# Minibinder variants against Peptidase E

The target was Peptidase E from Bacteroidota.

Target sequence: MKKLSILLLVALPLMAAAAHKYYFSVTQADYDAQEHSLKMVTRVFYDDLEKAFQERYDASIKVDATYDQDKLDAYIQRYFDQKLIISINGKPQQLNYIGHKDEVDYVVCFIEVTGIQDLRSIAIENTLLMDVFPDQKNVIHLNAKGKKKSFLLTEGNDKAMLNFSE

Starting binder sequence: PEKEVDPKDLKLEGNILTWEGEKFGVLLEYQDPEDPSIEVFQFRYRKSKKDFFLKFVLEYDENGQPIILEAWLLDDEDVEEVFEKLAQ

Folding the sequences together gives this model.
């Protein structure tokens, strides 16, 4: 009889997937024409960033106020330099890491690129946390020269670009 | 299917949700491109480390503060639909 086959098909796999963890970071990138800078604010859950740092750098790292904040800033800066690549007008730029703060559940990281004189294109490669989490999704909200666009970046599709024609 | 949440149980102030006395920080904010009153926010339970998503129908007062008209707890299929729209 087919009773047992029907039960096995329906129940178990769907229940196992009902509630799970999603892996996101969100970067708001705003071009400031008066200051000639691209200002970026990245939000990521502190436990996700902590796990990445523990696996990549040192198992004793804590992403919270109890850890040495100068060391934490150095790790964040090093990590962003490796995983967030900003190109302006086709040229890779050096990131200026400003600092971080804690907001309830997440770390807020402040980064900028300065000295942008004639913005014709912005390209962003964002592989933050993709080295640790295969399902990592990196959202970018880009606002520059009157254009707003959002990008969802994933492993294998980790690049965003916005061009400004004249 | 989406599950309705009573707006009276929720308080949204800036990037912080209060739900039954517990505070949650907003990570993902997604505004529906066809209906700006609809926004989806991602949150994380501290103990279980599992995520939940709320879809809000919002109205903004004269000071720019959100008023929650409706709130819905999204299931996995609804969340995947948000991802698909965001990827476009």
């Amino acid at each position: 009889m087919k009773k047992l086959s029907i039960l096995l098909l329906v129940a178990l796999p769907l229940m196992a997937a009902a509630a799970h963890k999603y892996y996101f970071s969100v970067t708001q990138a705003d071009y400031d024409a008066q200051e000639h800078s691209l200002k970026m604010v990245t939000r990521v859950f502190y436990d996700d960033l902590e796990k990445a740092f523990q696996e990549r750098y040192d198992a004793s790292i804590k992403v919270d106020a109890t850890y040495d904040q100068d060391k934490l800033d150095a790790y964040i800066q090093r990590y962003f330099d490796q995983k967030l690549i900003i190109s302006i007008n086709g040229k890779p730029q050096q990131l200026n890491y400003i600092g971080h703060k804690d907001e309830v559940d997440y770390v807020v990281c402040f980064i900028e690129v300065t000295g942008i004189q004639d913005l014709r294109s912005i390209a962003i490669e964002n592989t933050l946390l993709m080295d640790v989490f295969p399902d990592q999704k990196n959202v970018i909200h880009l606002n520059a020269k009157g254009k707003k666009k959002s990008f969802l970046l994933t492993e294998g599709n980790d690049k965003a670009m916005l061009n400004f024609s004249e | 299917p989406e599950k309705e949440v009573d707006p009276k149980d929720l308080k949204l102030e800036g990037n912080i949700l209060t739900w039954e006395g517990e505070k949650f920080g907003v990570l993902l904010e997604y505004q529906d491109p066809e209906d700006p009153s609809i926004e989806v926010f991602q949150f994380r339970y501290r103990k279980s480390k599992k995520d939940f998503f709320l879809k809000f129908v919002l109205e903004y007062d004269e000071n720019g503060q959100p008023i929650i008209l409706e709130a819905w707890l999204l299931d996995d299929e609804d969340v995947e639909e948000v991802f698909e729209k965001l990827a476009q």

All structures and binding outcomes here were computed, and none were measured.

## Step 1: L27V+F83L

Consider L27V+F83L, which worsened predicted binding relative to the starting design, the first parent sequence. Binder L27, on strand 3, had rested against target F24, V26, R43 and F45, and helix residue F83 against target Y22, F24 and K137. The variant could not be placed reliably. Smaller side chains may have filled these surfaces less well, but either replacement could have been responsible.

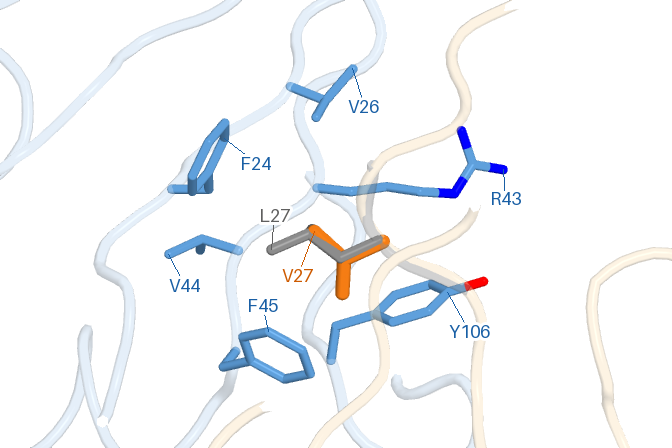
L27V overlaid on the parent pose near target F24, V26, R43 and F45, with the old side chain gray, the new one orange and target residues blue. The close-ups each come from a single predicted structure, whose polar contacts are dashed; only those that persist from model to model count as bonds in the text.

## Step 2: N15F+F83K

The thing to know about N15F+F83K is that it greatly weakened the modelled interaction. Binder loop residue N15 had only grazed target R43, E103 and Y106. No dependable pose emerged. A charged lysine beside target Y22, F24 and K137 may have been costly, as may the added bulk in the loop.

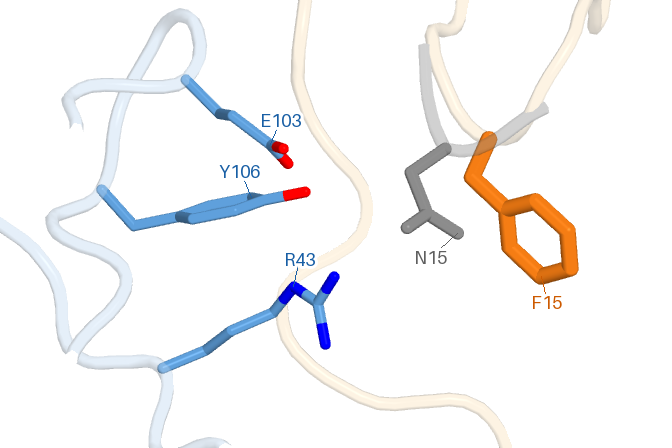
N15F overlaid on the parent pose near target R43, E103 and Y106.

## Step 3: D76E

Introducing D76E left predicted binding about the same. On the binder helix, D76 had hydrogen-bonded to target Y22, whereas the longer glutamate bonded to and lay against target H20. This looked like an even trade, and the parent sequence stayed.

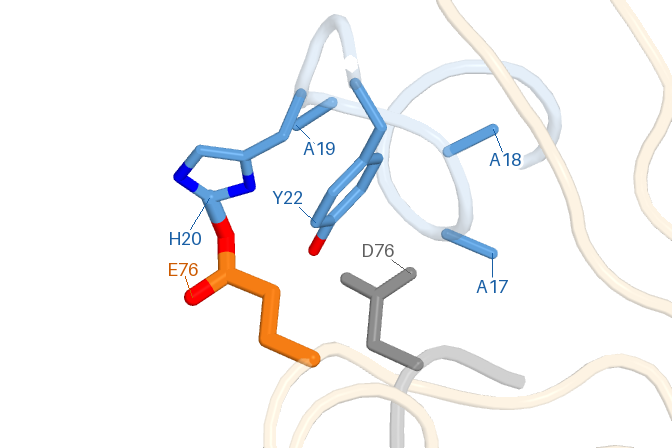
D76E with target H20 and Y22.

## Step 4: R44N+F83G

Consider R44N+F83G, which lowered predicted binding. Binder R44, on strand 4, had formed salt bridges with target D47 and D48, touched target K21 and F45, and bonded to the target's Y22 backbone. The pair removed both that charge and the ring of binder F83. With the resulting pose uncertain, neither loss could be singled out.

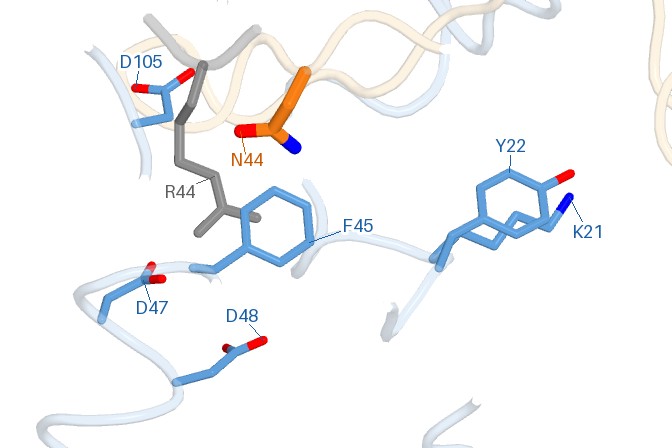
R44N with target Y22, F45, D47 and D48.

## Step 5: V26A+R44P

The point about V26A+R44P is that it left the modelled binding strength largely alone. On binder strand 3, A26 kept the backbone hydrogen bond to target Y106. P44 gave up arginine's salt bridges and settled against target F45, D105 and Y106 in a shifted pose, while binder R46 moved from target D105 to H20. The new contacts may have compensated, but the pair was not kept.

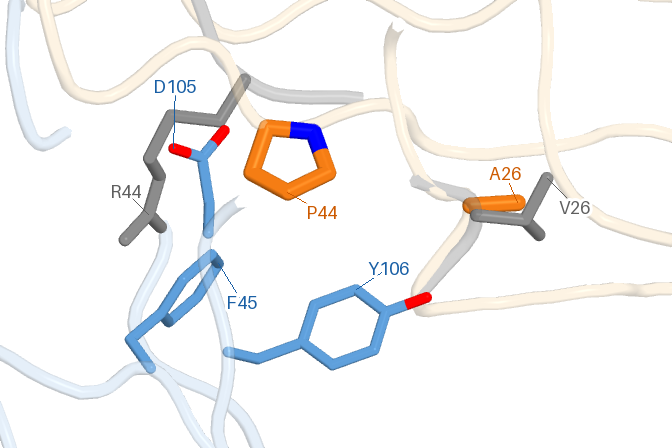
V26A+R44P near target F45, D105 and Y106, with the parent overlaid on the new pose.

## Step 6: R44K+D76K

Introducing R44K+D76K sharply lowered predicted binding and left the pose unresolved. Lysine kept the charge at binder position 44 but lacked arginine's forked hydrogen-bonding group. D76K reversed the charge of a residue that had bonded to target Y22. Either change could have contributed.

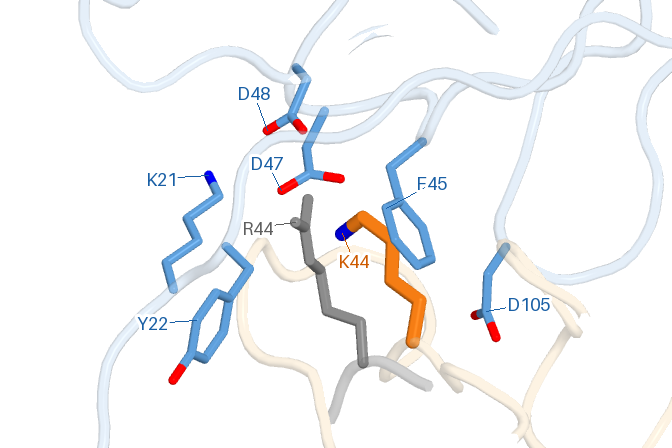
R44K overlaid on the parent pose near target K21, Y22, D47 and D48.

## Step 7: D51A

Consider D51A, which made little difference to predicted binding and was not retained. On binder strand 5, alanine lost aspartate's hydrogen bond to the target Y22 backbone but still touched that residue, and it formed a backbone-to-backbone bond with target H20. Salt bridges also rearranged nearby, perhaps offsetting the loss.

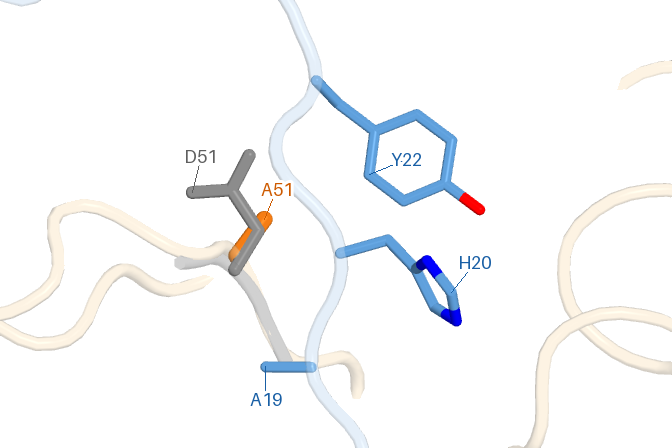
D51A near target A19, H20 and Y22, with the parent overlaid on the new pose.

## Step 8: L28I

The thing to know about L28I is that it weakened the predicted interaction. Binder L28, on strand 3, had nestled against target F24, V26 and V139, and the variant had no trustworthy pose. Isoleucine matches leucine in size but branches nearer the backbone, which suggested a problem of shape.

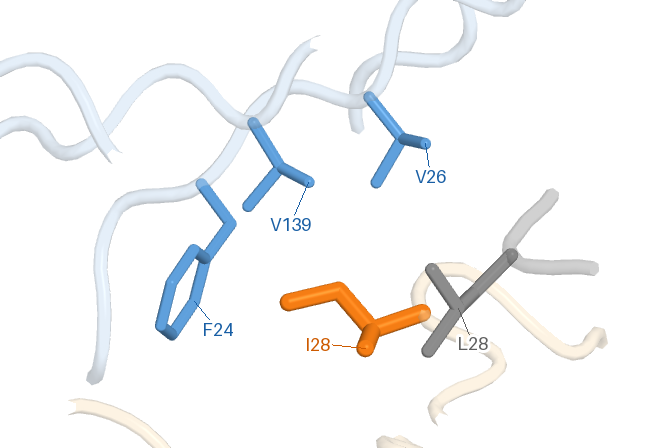
L28I with target F24, V26 and V139.

## Step 9: L27I+R44F

Introducing L27I+R44F reduced computed binding, with no reliable placement of the binder. Phenylalanine could not supply salt bridges to target D47 and D48, and isoleucine altered the shape facing target F24 and F45. Their separate effects remained unknown.

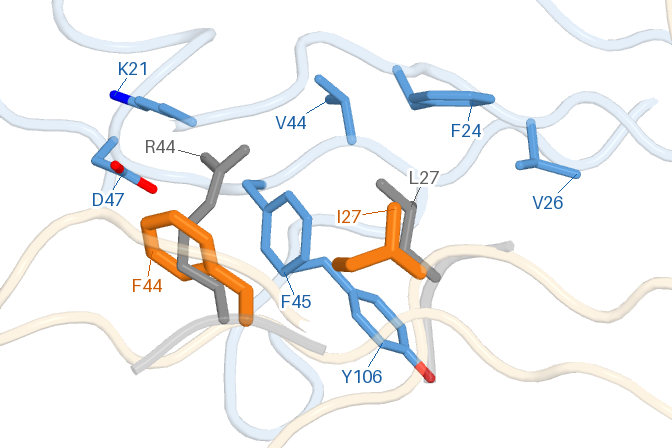
L27I+R44F overlaid on the parent pose near target F24, F45 and D47.

## Step 10: E29I+D51E

Consider E29I+D51E, which greatly improved predicted binding and became the parent sequence. On binder strand 3, E29 had merely brushed target H141, while I29 laid a hydrophobic side chain against target F24. The longer E51 reached along target H20, K21 and Y22, bonding to the K21 and Y22 backbone. Binder L28 also exchanged its packing against target V26 and V139 for a backbone hydrogen bond to target H141. Better cover of the aromatic surface plausibly helped, though the gain belonged to the pair.

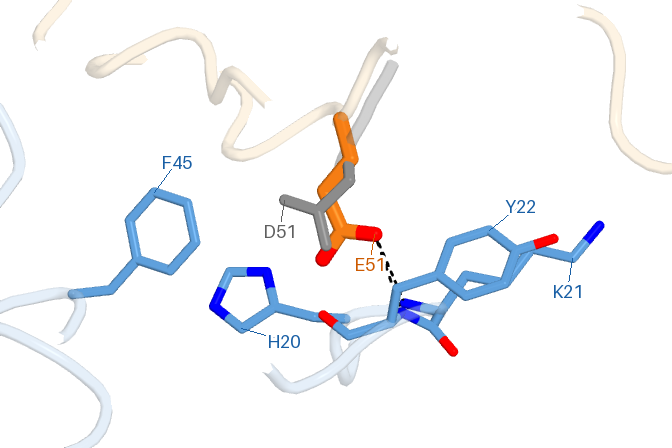
D51E with target H20, K21, Y22 and F45.

## Step 11: Y45S

The point about Y45S is that it greatly strengthened the modelled interaction, so it was carried forward. On binder strand 4, Y45 had made no consistent target contact, and serine only skimmed target D105. Neighbouring binder R46 gained a backbone hydrogen bond to that aspartate, although binder E51 let go of target Y22 and binder K49 of target D47. The benefit was probably indirect, with the smaller residue letting the adjacent loop settle.

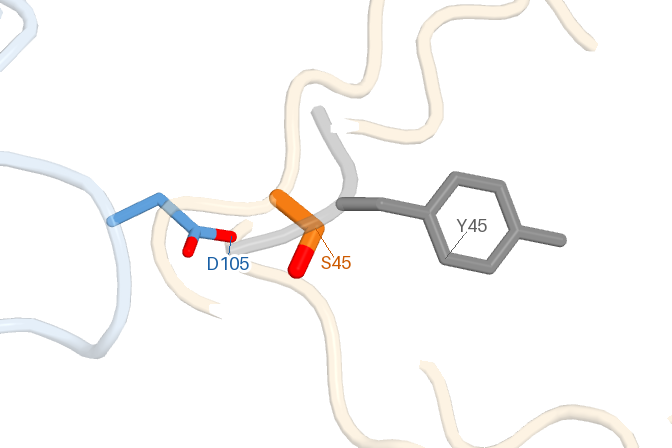
Y45S with target D105.

## Step 12: F43M

Introducing F43M left predicted binding intact, and the parent sequence stayed. Binder F43, on strand 4, had scarcely reached target Y106, and methionine made no lasting contact. There was apparently little here to lose.

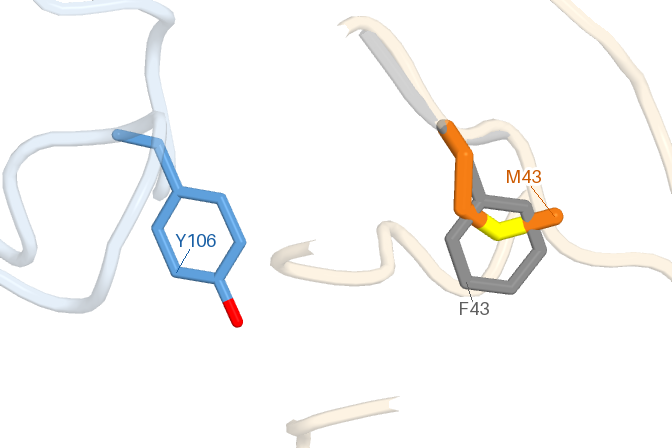
F43M with target Y106.

## Step 13: K23E+Q42F

Consider K23E+Q42F, which worsened computed binding. Binder position 23, on strand 3, stayed at the fringe of target V104. On strand 4, F42 met target Y22, F24 and F45 but lacked Q42's backbone hydrogen bond to target Y106. Binder G25 and L28 lost their backbone bonds to target D105 and H141, and binder I29 left target F24. The added ring may have displaced strand 3, though it was not tested alone.

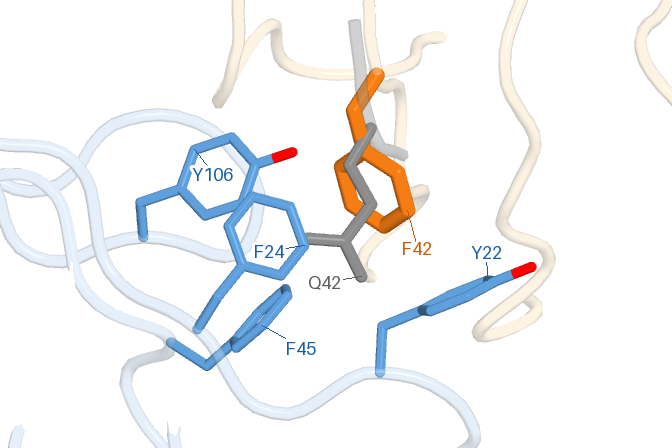
Q42F with target Y22, F24, F45 and Y106.

## Step 14: V26G+F83I

The thing to know about V26G+F83I is that it strengthened the predicted interaction, and both replacements entered the parent sequence. Binder I83 kept phenylalanine's partners, target Y22, F24 and K137, while binder G26 hardly touched target Y106. Binder N15 and I16 now leaned on target Y106, with N15 also meeting target R43. Removing valine may have made room for them, but its share was not isolated.

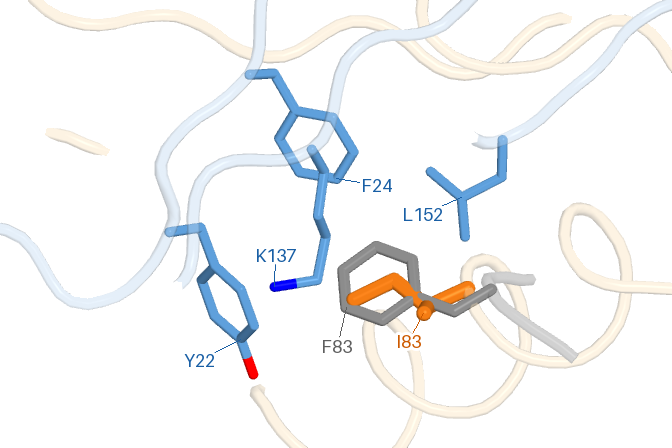
F83I with target Y22, F24, K137 and L152.

## Step 15: R46E

Introducing R46E left predicted binding much as it was, and it was not adopted. Binder loop residue R46 had formed a salt bridge with target D102 and hydrogen bonds with target V63, V104 and D105. Glutamate instead bonded to target H20 and sat near the like-charged target D47. The contacts did not explain why this cost so little.

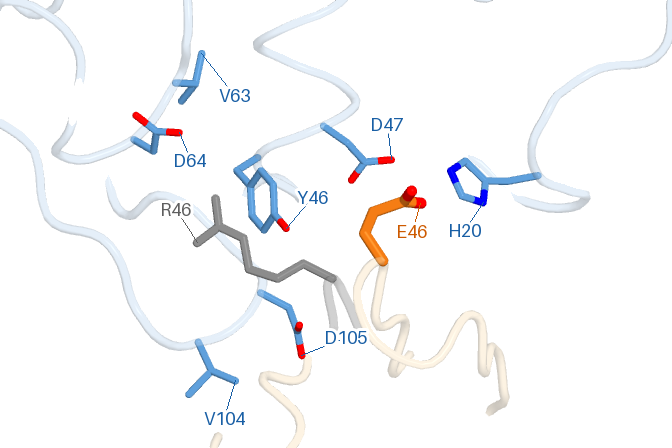
R46E with target H20, D47, V63, V104 and D105.

## Step 16: I16V+D76E

Consider I16V+D76E, which hardly moved predicted binding and was not kept. On binder strand 2, V16 held on to target V104 and traded target Y106 for E103. Binder E76 preserved the parent's salt bridge to target K21, without the backbone bond to target Y22. Conserved chemistry may have sufficed, even though binder N15 lost its packing.

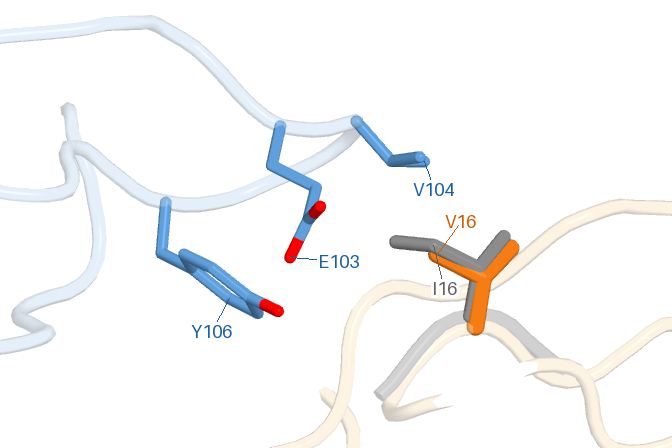
I16V with target E103, V104 and Y106.

## Step 17: L28P+D76E

The point about L28P+D76E is that it left modelled binding about level, so the parent sequence stood. Binder P28 kept the backbone hydrogen bond to target H141 and touched target V26, while binder E76 again paired with target K21. In this parent, position 28 seemed to act mainly through its backbone, whose carbonyl proline retains.

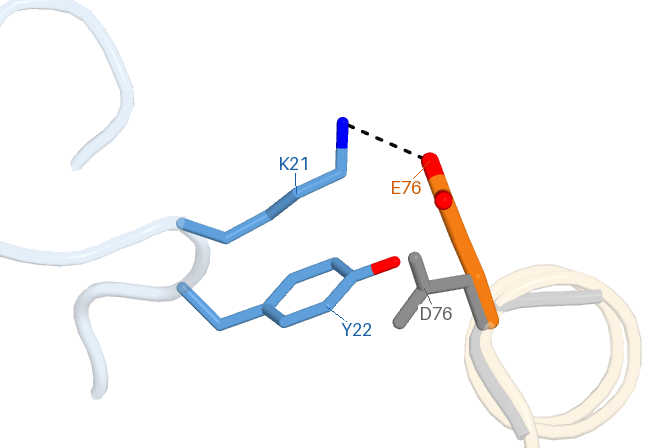
D76E with target K21 and Y22.

## Step 18: L27I+F53M

Introducing L27I+F53M lowered predicted binding. Binder I27 kept leucine's partners and added target V26, and M53 on binder strand 5 still met target Y22 and F24. However, binder N15 and I16 lost their packing against target Y106. That shift or the missing aromatic ring may have mattered, but the direct contacts gave no clear answer.

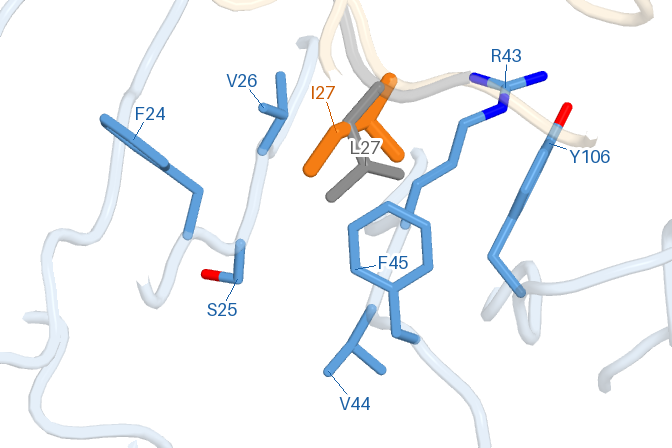
L27I with target F24, V26, R43, F45 and Y106.

## The resulting design

The best design came from step 14 and carried V26G+E29I+Y45S+D51E+F83I. It was predicted to bind far better than the start, with a confidently modelled interface.

Final binder sequence: PEKEVDPKDLKLEGNILTWEGEKFGGLLIYQDPEDPSIEVFQFRSRKSKKEFFLKFVLEYDENGQPIILEAWLLDDEDVEEVIEKLAQ

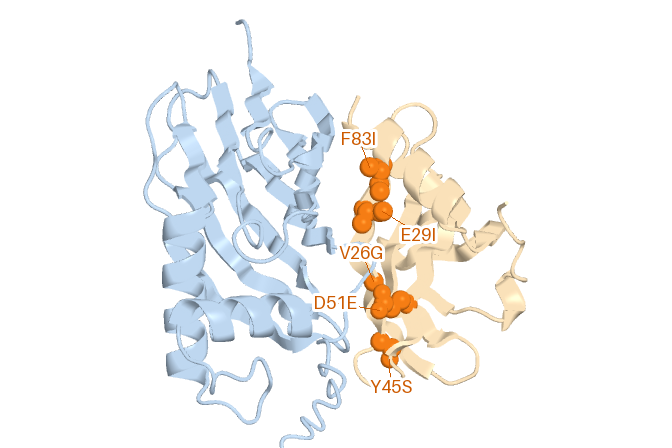
The final complex, with the target pale blue, the binder pale orange and side chains differing from the start as orange spheres.

## What this target wants from a binder

The predictions favored hydrophobic cover over target Y22, F24, F45 and Y106, supplied by binder I16, L27, I29, F53, V79 and I83, with binder L86 reaching target V139 and L152. Binder G25 and L28 anchored strand 3 through backbone bonds to target D105 and H141. A small residue was favored at binder position 45, and possibly at 26.

Polar contacts completed the interface. Binder R44 paired with target D47 and D48, and the acidic binder residues E51 and D76 met target H20 and K21. These were more adaptable, since D51A, D76E, R46E and V26A+R44P were all tolerated.

The predictions argued against L28I in the starting design. They also disfavored valine or isoleucine at binder position 27; phenylalanine at 42; asparagine, lysine or phenylalanine at 44; lysine at 76; and leucine, lysine or glycine at 83. Those warnings were less certain, because each came from paired replacements.